# Shaping a nanobody against phosphoribosylglycinamide formyltransferase

The nanobody covers a patch of loops and helices on phosphoribosylglycinamide formyltransferase, an enzyme of purine biosynthesis. This surface mixes arginines, acidic side chains and exposed nonpolar groups, and all three binder loops (CDR1, CDR2 and CDR3) reach it.

Target sequence: MLNYLGILASGSGSNMEAIANAISNKEINAQIRVVIYNNPDAKVKERAERLGIPAVLINHRDYKSREDLDRAIIQTLNEYQVNLVIMAGWMRVVTQVLIDAFSDRILNIHPSLLPSFRGTHAIDQALNYGVKIAGCTVHIVSLEVDSGKILEQAAVPVLTSDTVESLQQRIQVQEHIIYPKAIANFLAPVSNT

Starting nanobody: EVQLVESGGGLVQPGGSLRLSCAASGFTLSDIYTIHWVRRAPGKGEELVARIAADSGATYYADSVKGRFTISADISKNTAYLQMNSLRVEDTAVYYCARTDGTDYDSNDLNFIDHWGQGTLVTVSS

Structure prediction before any mutation:
Amino acid sequence: MLNYLGILASGSGSNMEAIANAISNKEINAQIRVVIYNNPDAKVKERAERLGIPAVLINHRDYKSREDLDRAIIQTLNEYQVNLVIMAGWMRVVTQVLIDAFSDRILNIHPSLLPSFRGTHAIDQALNYGVKIAGCTVHIVSLEVDSGKILEQAAVPVLTSDTVESLQQRIQVQEHIIYPKAIANFLAPVSNT
Amino acid sequence: EVQLVESGGGLVQPGGSLRLSCAASGFTLSDIYTIHWVRRAPGKGEELVARIAADSGATYYADSVKGRFTISADISKNTAYLQMNSLRVEDTAVYYCARTDGTDYDSNDLNFIDHWGQGTLVTVSS
Repeated sequence: MLNYLGILASGSGSNMEAIANAISNKEINAQIRVVIYNNPDAKVKERAERLGIPAVLINHRDYKSREDLDRAIIQTLNEYQVNLVIMAGWMRVVTQVLIDAFSDRILNIHPSLLPSFRGTHAIDQALNYGVKIAGCTVHIVSLEVDSGKILEQAAVPVLTSDTVESLQQRIQVQEHIIYPKAIANFLAPVSNT
Repeated sequence: EVQLVESGGGLVQPGGSLRLSCAASGFTLSDIYTIHWVRRAPGKGEELVARIAADSGATYYADSVKGRFTISADISKNTAYLQMNSLRVEDTAVYYCARTDGTDYDSNDLNFIDHWGQGTLVTVSS
């Protein structure tokens, strides 16, 4: 079975690049078929072009509902024969429509040590509470937000002088390590004895 | 139709207080939306002042306003508020209510705003 990845990204695309590098280094047996981005000015477009990955703009502002956006995403993913969806800085809430189309085959990375700090703005949540240890989690996407099976986690220290930006950058270093690892393990044959 | 209507601006002396309101319609604040207060001072660009995500309880404040401003939301009125205390002349600006849809952990990037209010003027002058 060929492993065809479709990536959803809203911003810089640094996780996409980490995954592409892992594929190039033979750490992941897969091919990135397409990156879908929703913001016309997102840096992920330039990053995808440099990496030779097809990039498709699906601007959420052109759709009346989250379900209509997800239907357009599914159409594009199917055109590229995607069989595993990678949410890598995707800043749109996915609907049951997308989840049903790729049941148990949508991965996400969340910038907290789940189950802590579910929901939006997890880094703000961590800083507001004053935790000393934050992190990131790769999980399978389910209908309940941030509740699917956990595949990988990494802890990240919170420093006294951290801003949202500095903590996010420190978390992203670990994201670039654990997301390719989680994908590689997810795609590994299950027949290990 | 999504609408954000700001109110509560006006003229105030330094050290005074104002409470800005942002009445939302066409969506509910208890959903995954984030409400931002953004200001534009004369001759300056846009500055994120504060944000609130009602689904998680998360808040953020710019360093320039920490300890002086408080953002809140009243879900029953579908309204966000910015309580501005100990006002300074440099707080003079047009204050905009703005919305993002979805998670936004890229922090202060205003490019993710999908709707803006029309703004309310705050003037701090002796």

All structures and outcomes here are computed, and none has been confirmed by experiment. Residues are numbered sequentially along each chain, without an antibody numbering scheme. Each trial makes substitutions in the parent, the best binder so far, and is compared with it.

## 1. Ser56Gly and Asp114Asn

What happens with Ser56Gly in CDR2 and Asp114Asn in CDR3? Predicted binding is far weaker, and the parent stays. Ser56 originally hydrogen-bonds to the backbone of target Thr120 and rests against target Gln125, while Asp114 only grazes target His60. The variant cannot be placed reliably on the target, so its contacts are unknown, and neither substitution can be blamed alone.

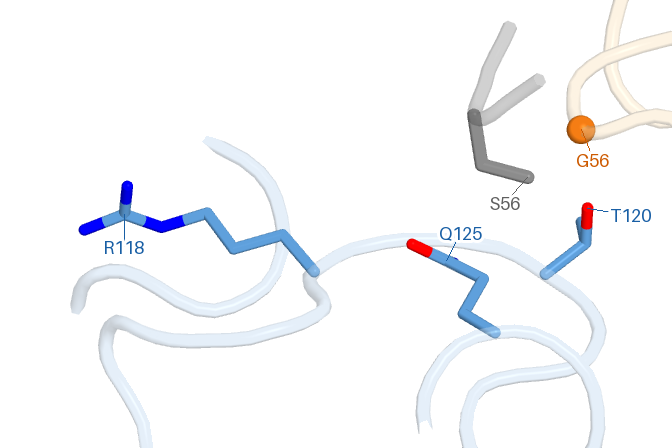
Ser56Gly, with the old side chain in gray, the new residue in orange, and target Arg118, Thr120 and Gln125 in blue. These views use one predicted model apiece and draw its polar contacts as dashes; the description keeps to bonds found in a majority of the models.

## 2. Ala53Gly

How does Ala53Gly in CDR2 fare? It is predicted to be beneficial and is carried forward. Both residues only brush target Thr120 and His121, but nearby Ser56 gains a hydrogen bond to target Thr120, and Ala58 settles against target Asp124. Removing the methyl may let the loop fit more closely. At target Arg66, Asp31 trades its salt bridge for a backbone hydrogen bond, and Tyr33 loses its hydrogen bond.

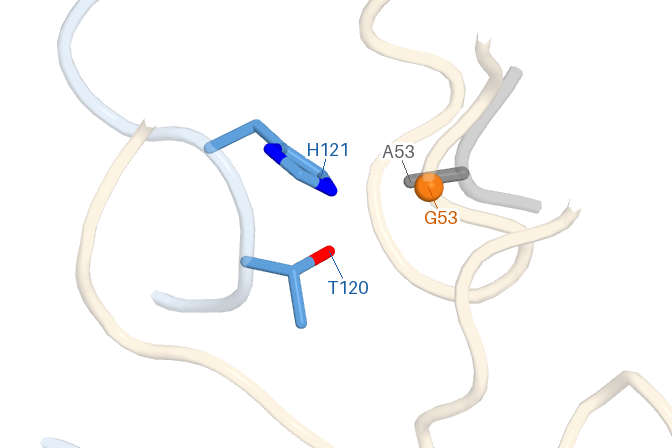
Ala53Gly beside target Thr120 and His121.

## 3. Asp31Gly

What does Asp31Gly do in CDR1? It is expected to hurt and is dropped. The hydrogen bond from this position's backbone to target Arg66 disappears, although Tyr33 regains its own. Glycine may loosen the loop, and it removes a negative charge near the arginine.

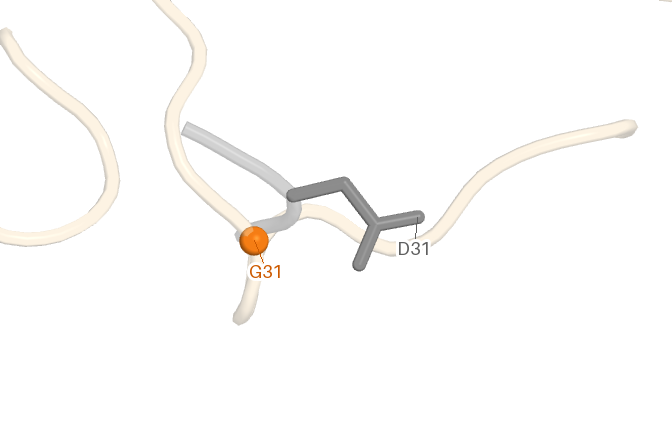
The site of Asp31Gly.

## 4. Asp106Gly and Asp114Ser

What follows from Asp106Gly with Asp114Ser in CDR3? Predicted binding is weaker, so neither is kept. Position 106 has only faint contact either way. Asp114, however, forms a salt bridge with target Arg92 in this parent, whereas serine merely skims target Arg61. The lost charge pair is a plausible cause, though it is not tested separately.

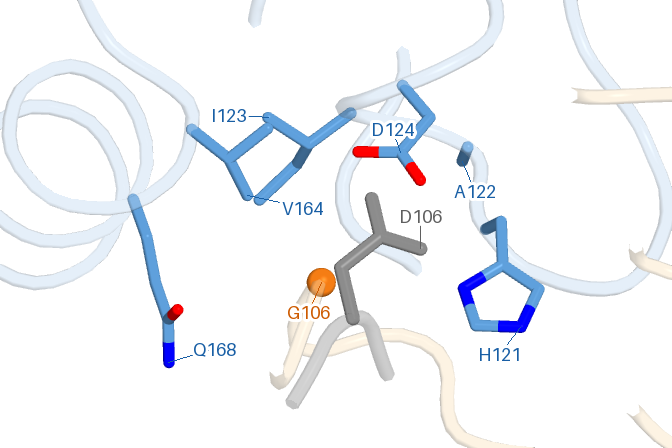
Asp106Gly near target His121, Asp124, Val164 and Gln168.

## 5. Ser56Pro

How does CDR2 respond to Ser56Pro? The substitution is predicted to be deleterious, and serine stays. Proline has neither a hydroxyl nor a backbone NH to donate, and the hydrogen bonds from position 56 to target Thr120 vanish. Neighboring Asp55 also loses part of its hold on that threonine, suggesting a disturbed turn.

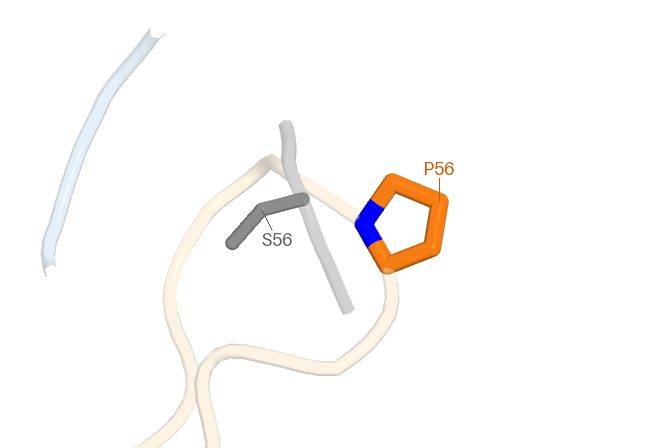
Ser56Pro, with the parent overlaid on the new pose.

## 6. Asp55Gly

What about Asp55Gly, one position earlier? Predicted binding is much weaker, and the parent is retained. Asp55 lies against target Thr120 and hydrogen-bonds to both its backbone and side chain. Glycine makes no lasting contact, and Ser56 loses its bonds to the same threonine, so the aspartate appears to anchor the turn.

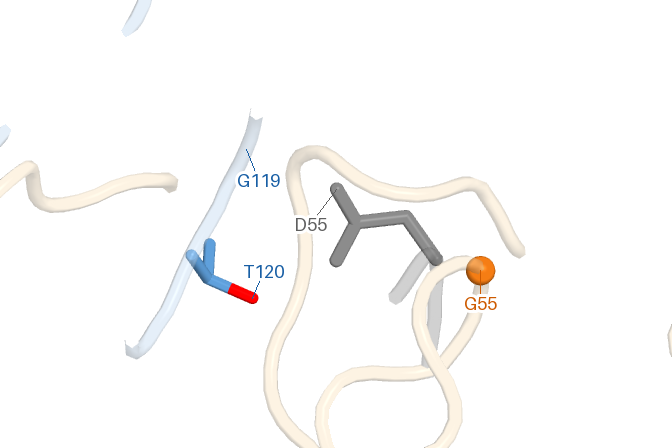
Asp55Gly beside target Gly119 and Thr120.

## 7. Thr100Ser, Asp104Gln and Asp106Leu

What comes of combining Thr100Ser, Asp104Gln and Asp106Leu in CDR3? The set is predicted to be neutral and is not adopted. Gln104 removes a negative charge near target Asp146 and hydrogen-bonds to target His110 and, backbone to backbone, Ala122. Leu106 meets target Val164 and Glu165, while position 100 stays off the interface. These gains may be offset around CDR2, which loses contacts with target Gln125, Asn128 and Val164.

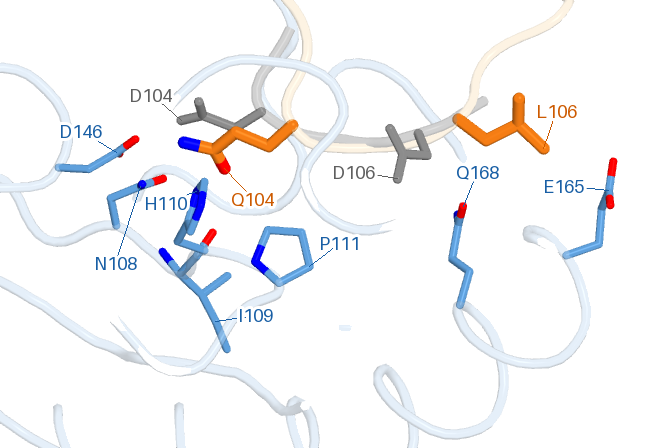
Asp104Gln and Asp106Leu with target His110, Pro111, Asp146, Glu165 and Gln168.

## 8. Ala58Tyr and Asp106His

How do Ala58Tyr in CDR2 and Asp106His in CDR3 perform? Together they are expected to hurt, and both are discarded. Tyr58 adds a hydrogen bond to target Asp124 and contact with target His121, and His106 leans on target Val164. Yet binder positions 56 and 58 lose their packing against target Gln125, as does Asp55 against target Thr120. Added bulk may displace CDR2, though neither substitution is isolated.

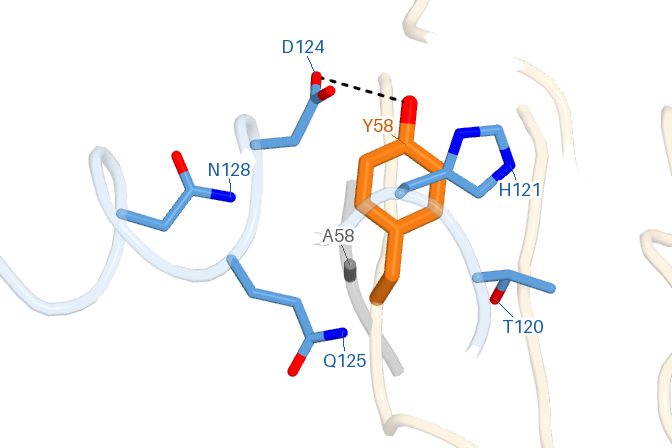
Ala58Tyr among target Thr120, His121, Asp124, Gln125 and Asn128.

## 9. Asn108Ser

What is the effect of Asn108Ser in CDR3? Predicted binding is about the same, and the parent stays. Serine gives up the hydrogen bond to target Glu165. That bond may contribute little, or new packing of Asp104 against target His121 may compensate.

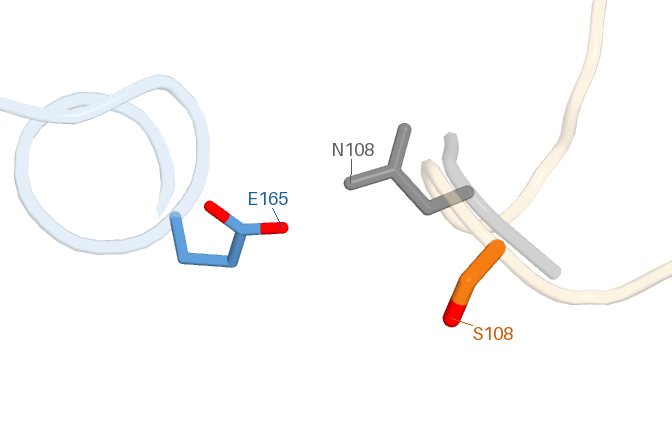
Asn108Ser near target Glu165.

## 10. Ala54Thr and Asp104Gln

What happens when Ala54Thr in CDR2 accompanies Asp104Gln in CDR3? Predicted binding is stronger, and both enter the parent. Position 54 has no stable contact before or after. Gln104 replaces an acid close to target Asp146 with a neutral amide and hydrogen-bonds to target His110, while Asp31 recovers its salt bridge with target Arg66. Relief of repulsion could contribute, but Gln104 also appears in the neutral trial 7, so the credit belongs to the pair.

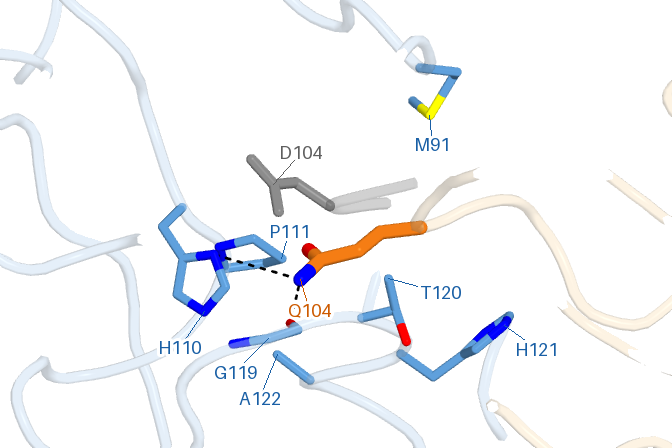
Asp104Gln with target His110, Pro111 and Gly119 through Ala122.

## 11. Ile32Leu

How does CDR1 take Ile32Leu? It is predicted to be deleterious, so isoleucine remains. Leucine still touches target Val93 and also reaches target Thr120, but the backbone hydrogen bond to target Arg66 is gone. Isoleucine's branch near the main chain may help position that backbone.

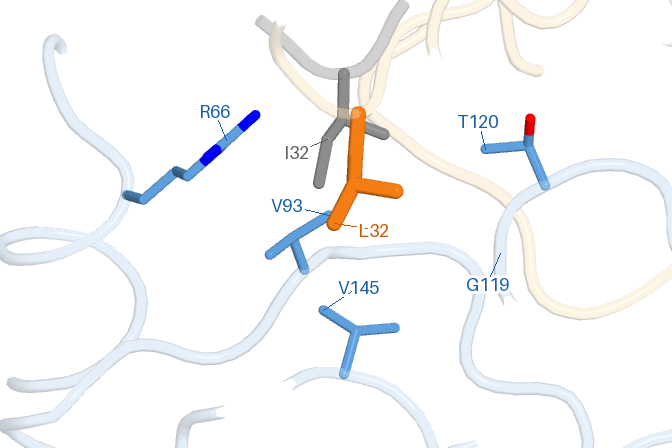
Ile32Leu among target Arg66, Val93, Thr120 and Val145.

## 12. Ser107Gly

What does Ser107Gly do in CDR3? It is predicted to be neutral and is not kept. In this parent neither residue holds a contact with the target, which fits a dispensable hydroxyl.

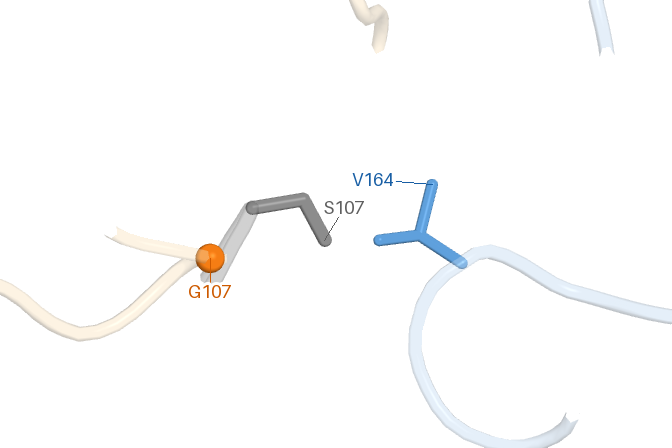
Ser107Gly near target Val164.

## 13. Asp106Leu, Ser107Gly and Asn111Trp

How does CDR3 fare with Asp106Leu, Ser107Gly and Asn111Trp? The combination is expected to help and becomes the parent. Where Asn111 hardly reaches target Arg61, tryptophan spreads across target Asn38, Asn39, Pro40, His60 and Arg61, and its backbone hydrogen-bonds to that arginine. Position 106 exchanges a glancing contact with target Gln168 for nonpolar packing against target Met91, while 107 stays unengaged. The broad indole ring is a likely contributor, but its share is not isolated.

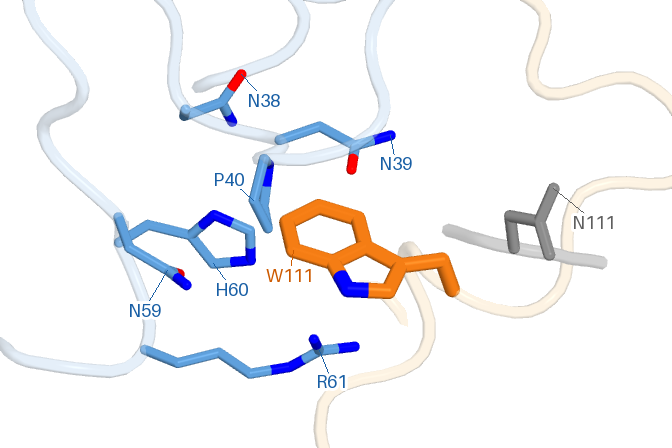
Asn111Trp with target Asn38, Asn39, Pro40, His60 and Arg61.

## 14. Thr100Ser

What does Thr100Ser do alone in CDR3? Predicted binding is stronger, and serine is carried forward. Neither residue engages the target, so direct contacts do not explain the result. The smaller side chain may let its neighbors shift: Asp101 gains packing and a hydrogen bond with target Val93, and Tyr33 meets target Arg66, although Tyr105 loses contacts with target Val164 and Glu165.

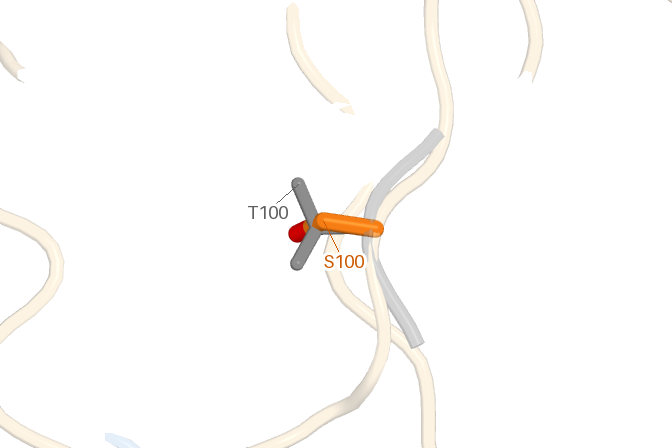
The site of Thr100Ser.

## 15. Asp101Thr

What results from Asp101Thr in CDR3? It is expected to hurt, and aspartate stays. Asp101 forms salt bridges with target Arg66 and Arg92 and hydrogen-bonds to the backbone of target Val93. Threonine offers only packing and a hydrogen bond with target Arg92, suggesting that this site prefers a negative charge.

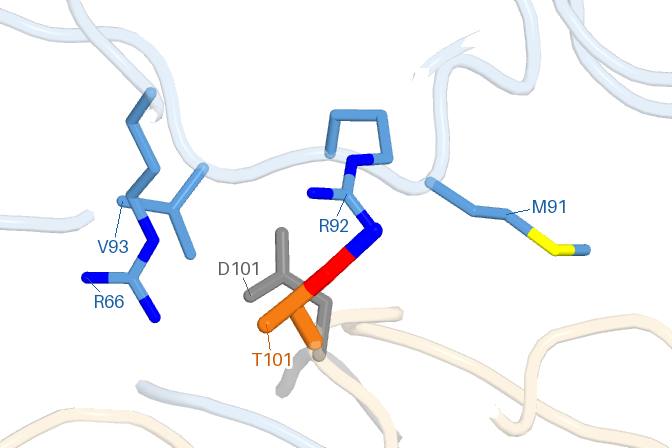
Asp101Thr among target Arg66, Met91, Arg92 and Val93.

## The best design and what the target wants

The best design comes from trial 14, and its predicted binding is far stronger than the starting nanobody's. It carries Ala53Gly, Ala54Thr, Thr100Ser, Asp104Gln, Asp106Leu, Ser107Gly and Asn111Trp, and its interface is modelled with confidence.

Final nanobody: EVQLVESGGGLVQPGGSLRLSCAASGFTLSDIYTIHWVRRAPGKGEELVARIGTDSGATYYADSVKGRFTISADISKNTAYLQMNSLRVEDTAVYYCARSDGTQYLGNDLWFIDHWGQGTLVTVSS

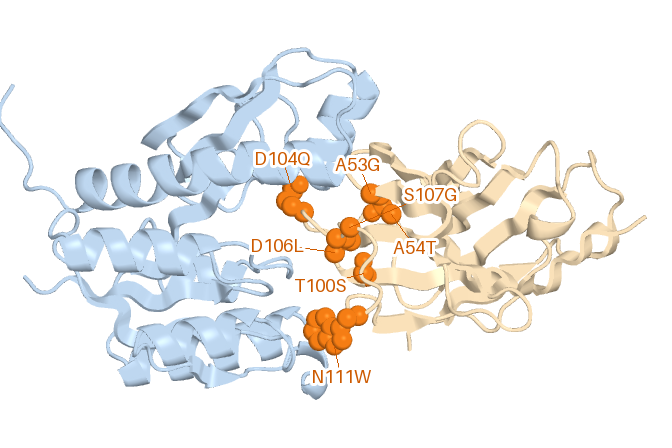
The final complex, with the target pale blue, the binder pale orange and the substituted side chains as orange spheres.

The predictions favor acidic binder residues facing the target's arginines: Asp31 at Arg66, Asp101 at Arg66 and Arg92, and probably Asp114 at Arg61 and Arg92. They also favor the small hydrogen-bonding pair Asp55 and Ser56 against target Thr120, and isoleucine over leucine at binder position 32.

With support only from combined substitutions, they favor neutral, polar Gln104 at the target loop around His121, nonpolar Leu106, and a large aromatic at 111 over target Pro40 and His60. Smaller residues at binder positions 53 and 100 appear to help indirectly.

The changes to avoid, by these predictions, are stripping the acids that face arginines and disturbing the CDR2 turn with glycine at 55 or proline at 56. New contacts elsewhere may not pay when they cost CDR2 its existing fit.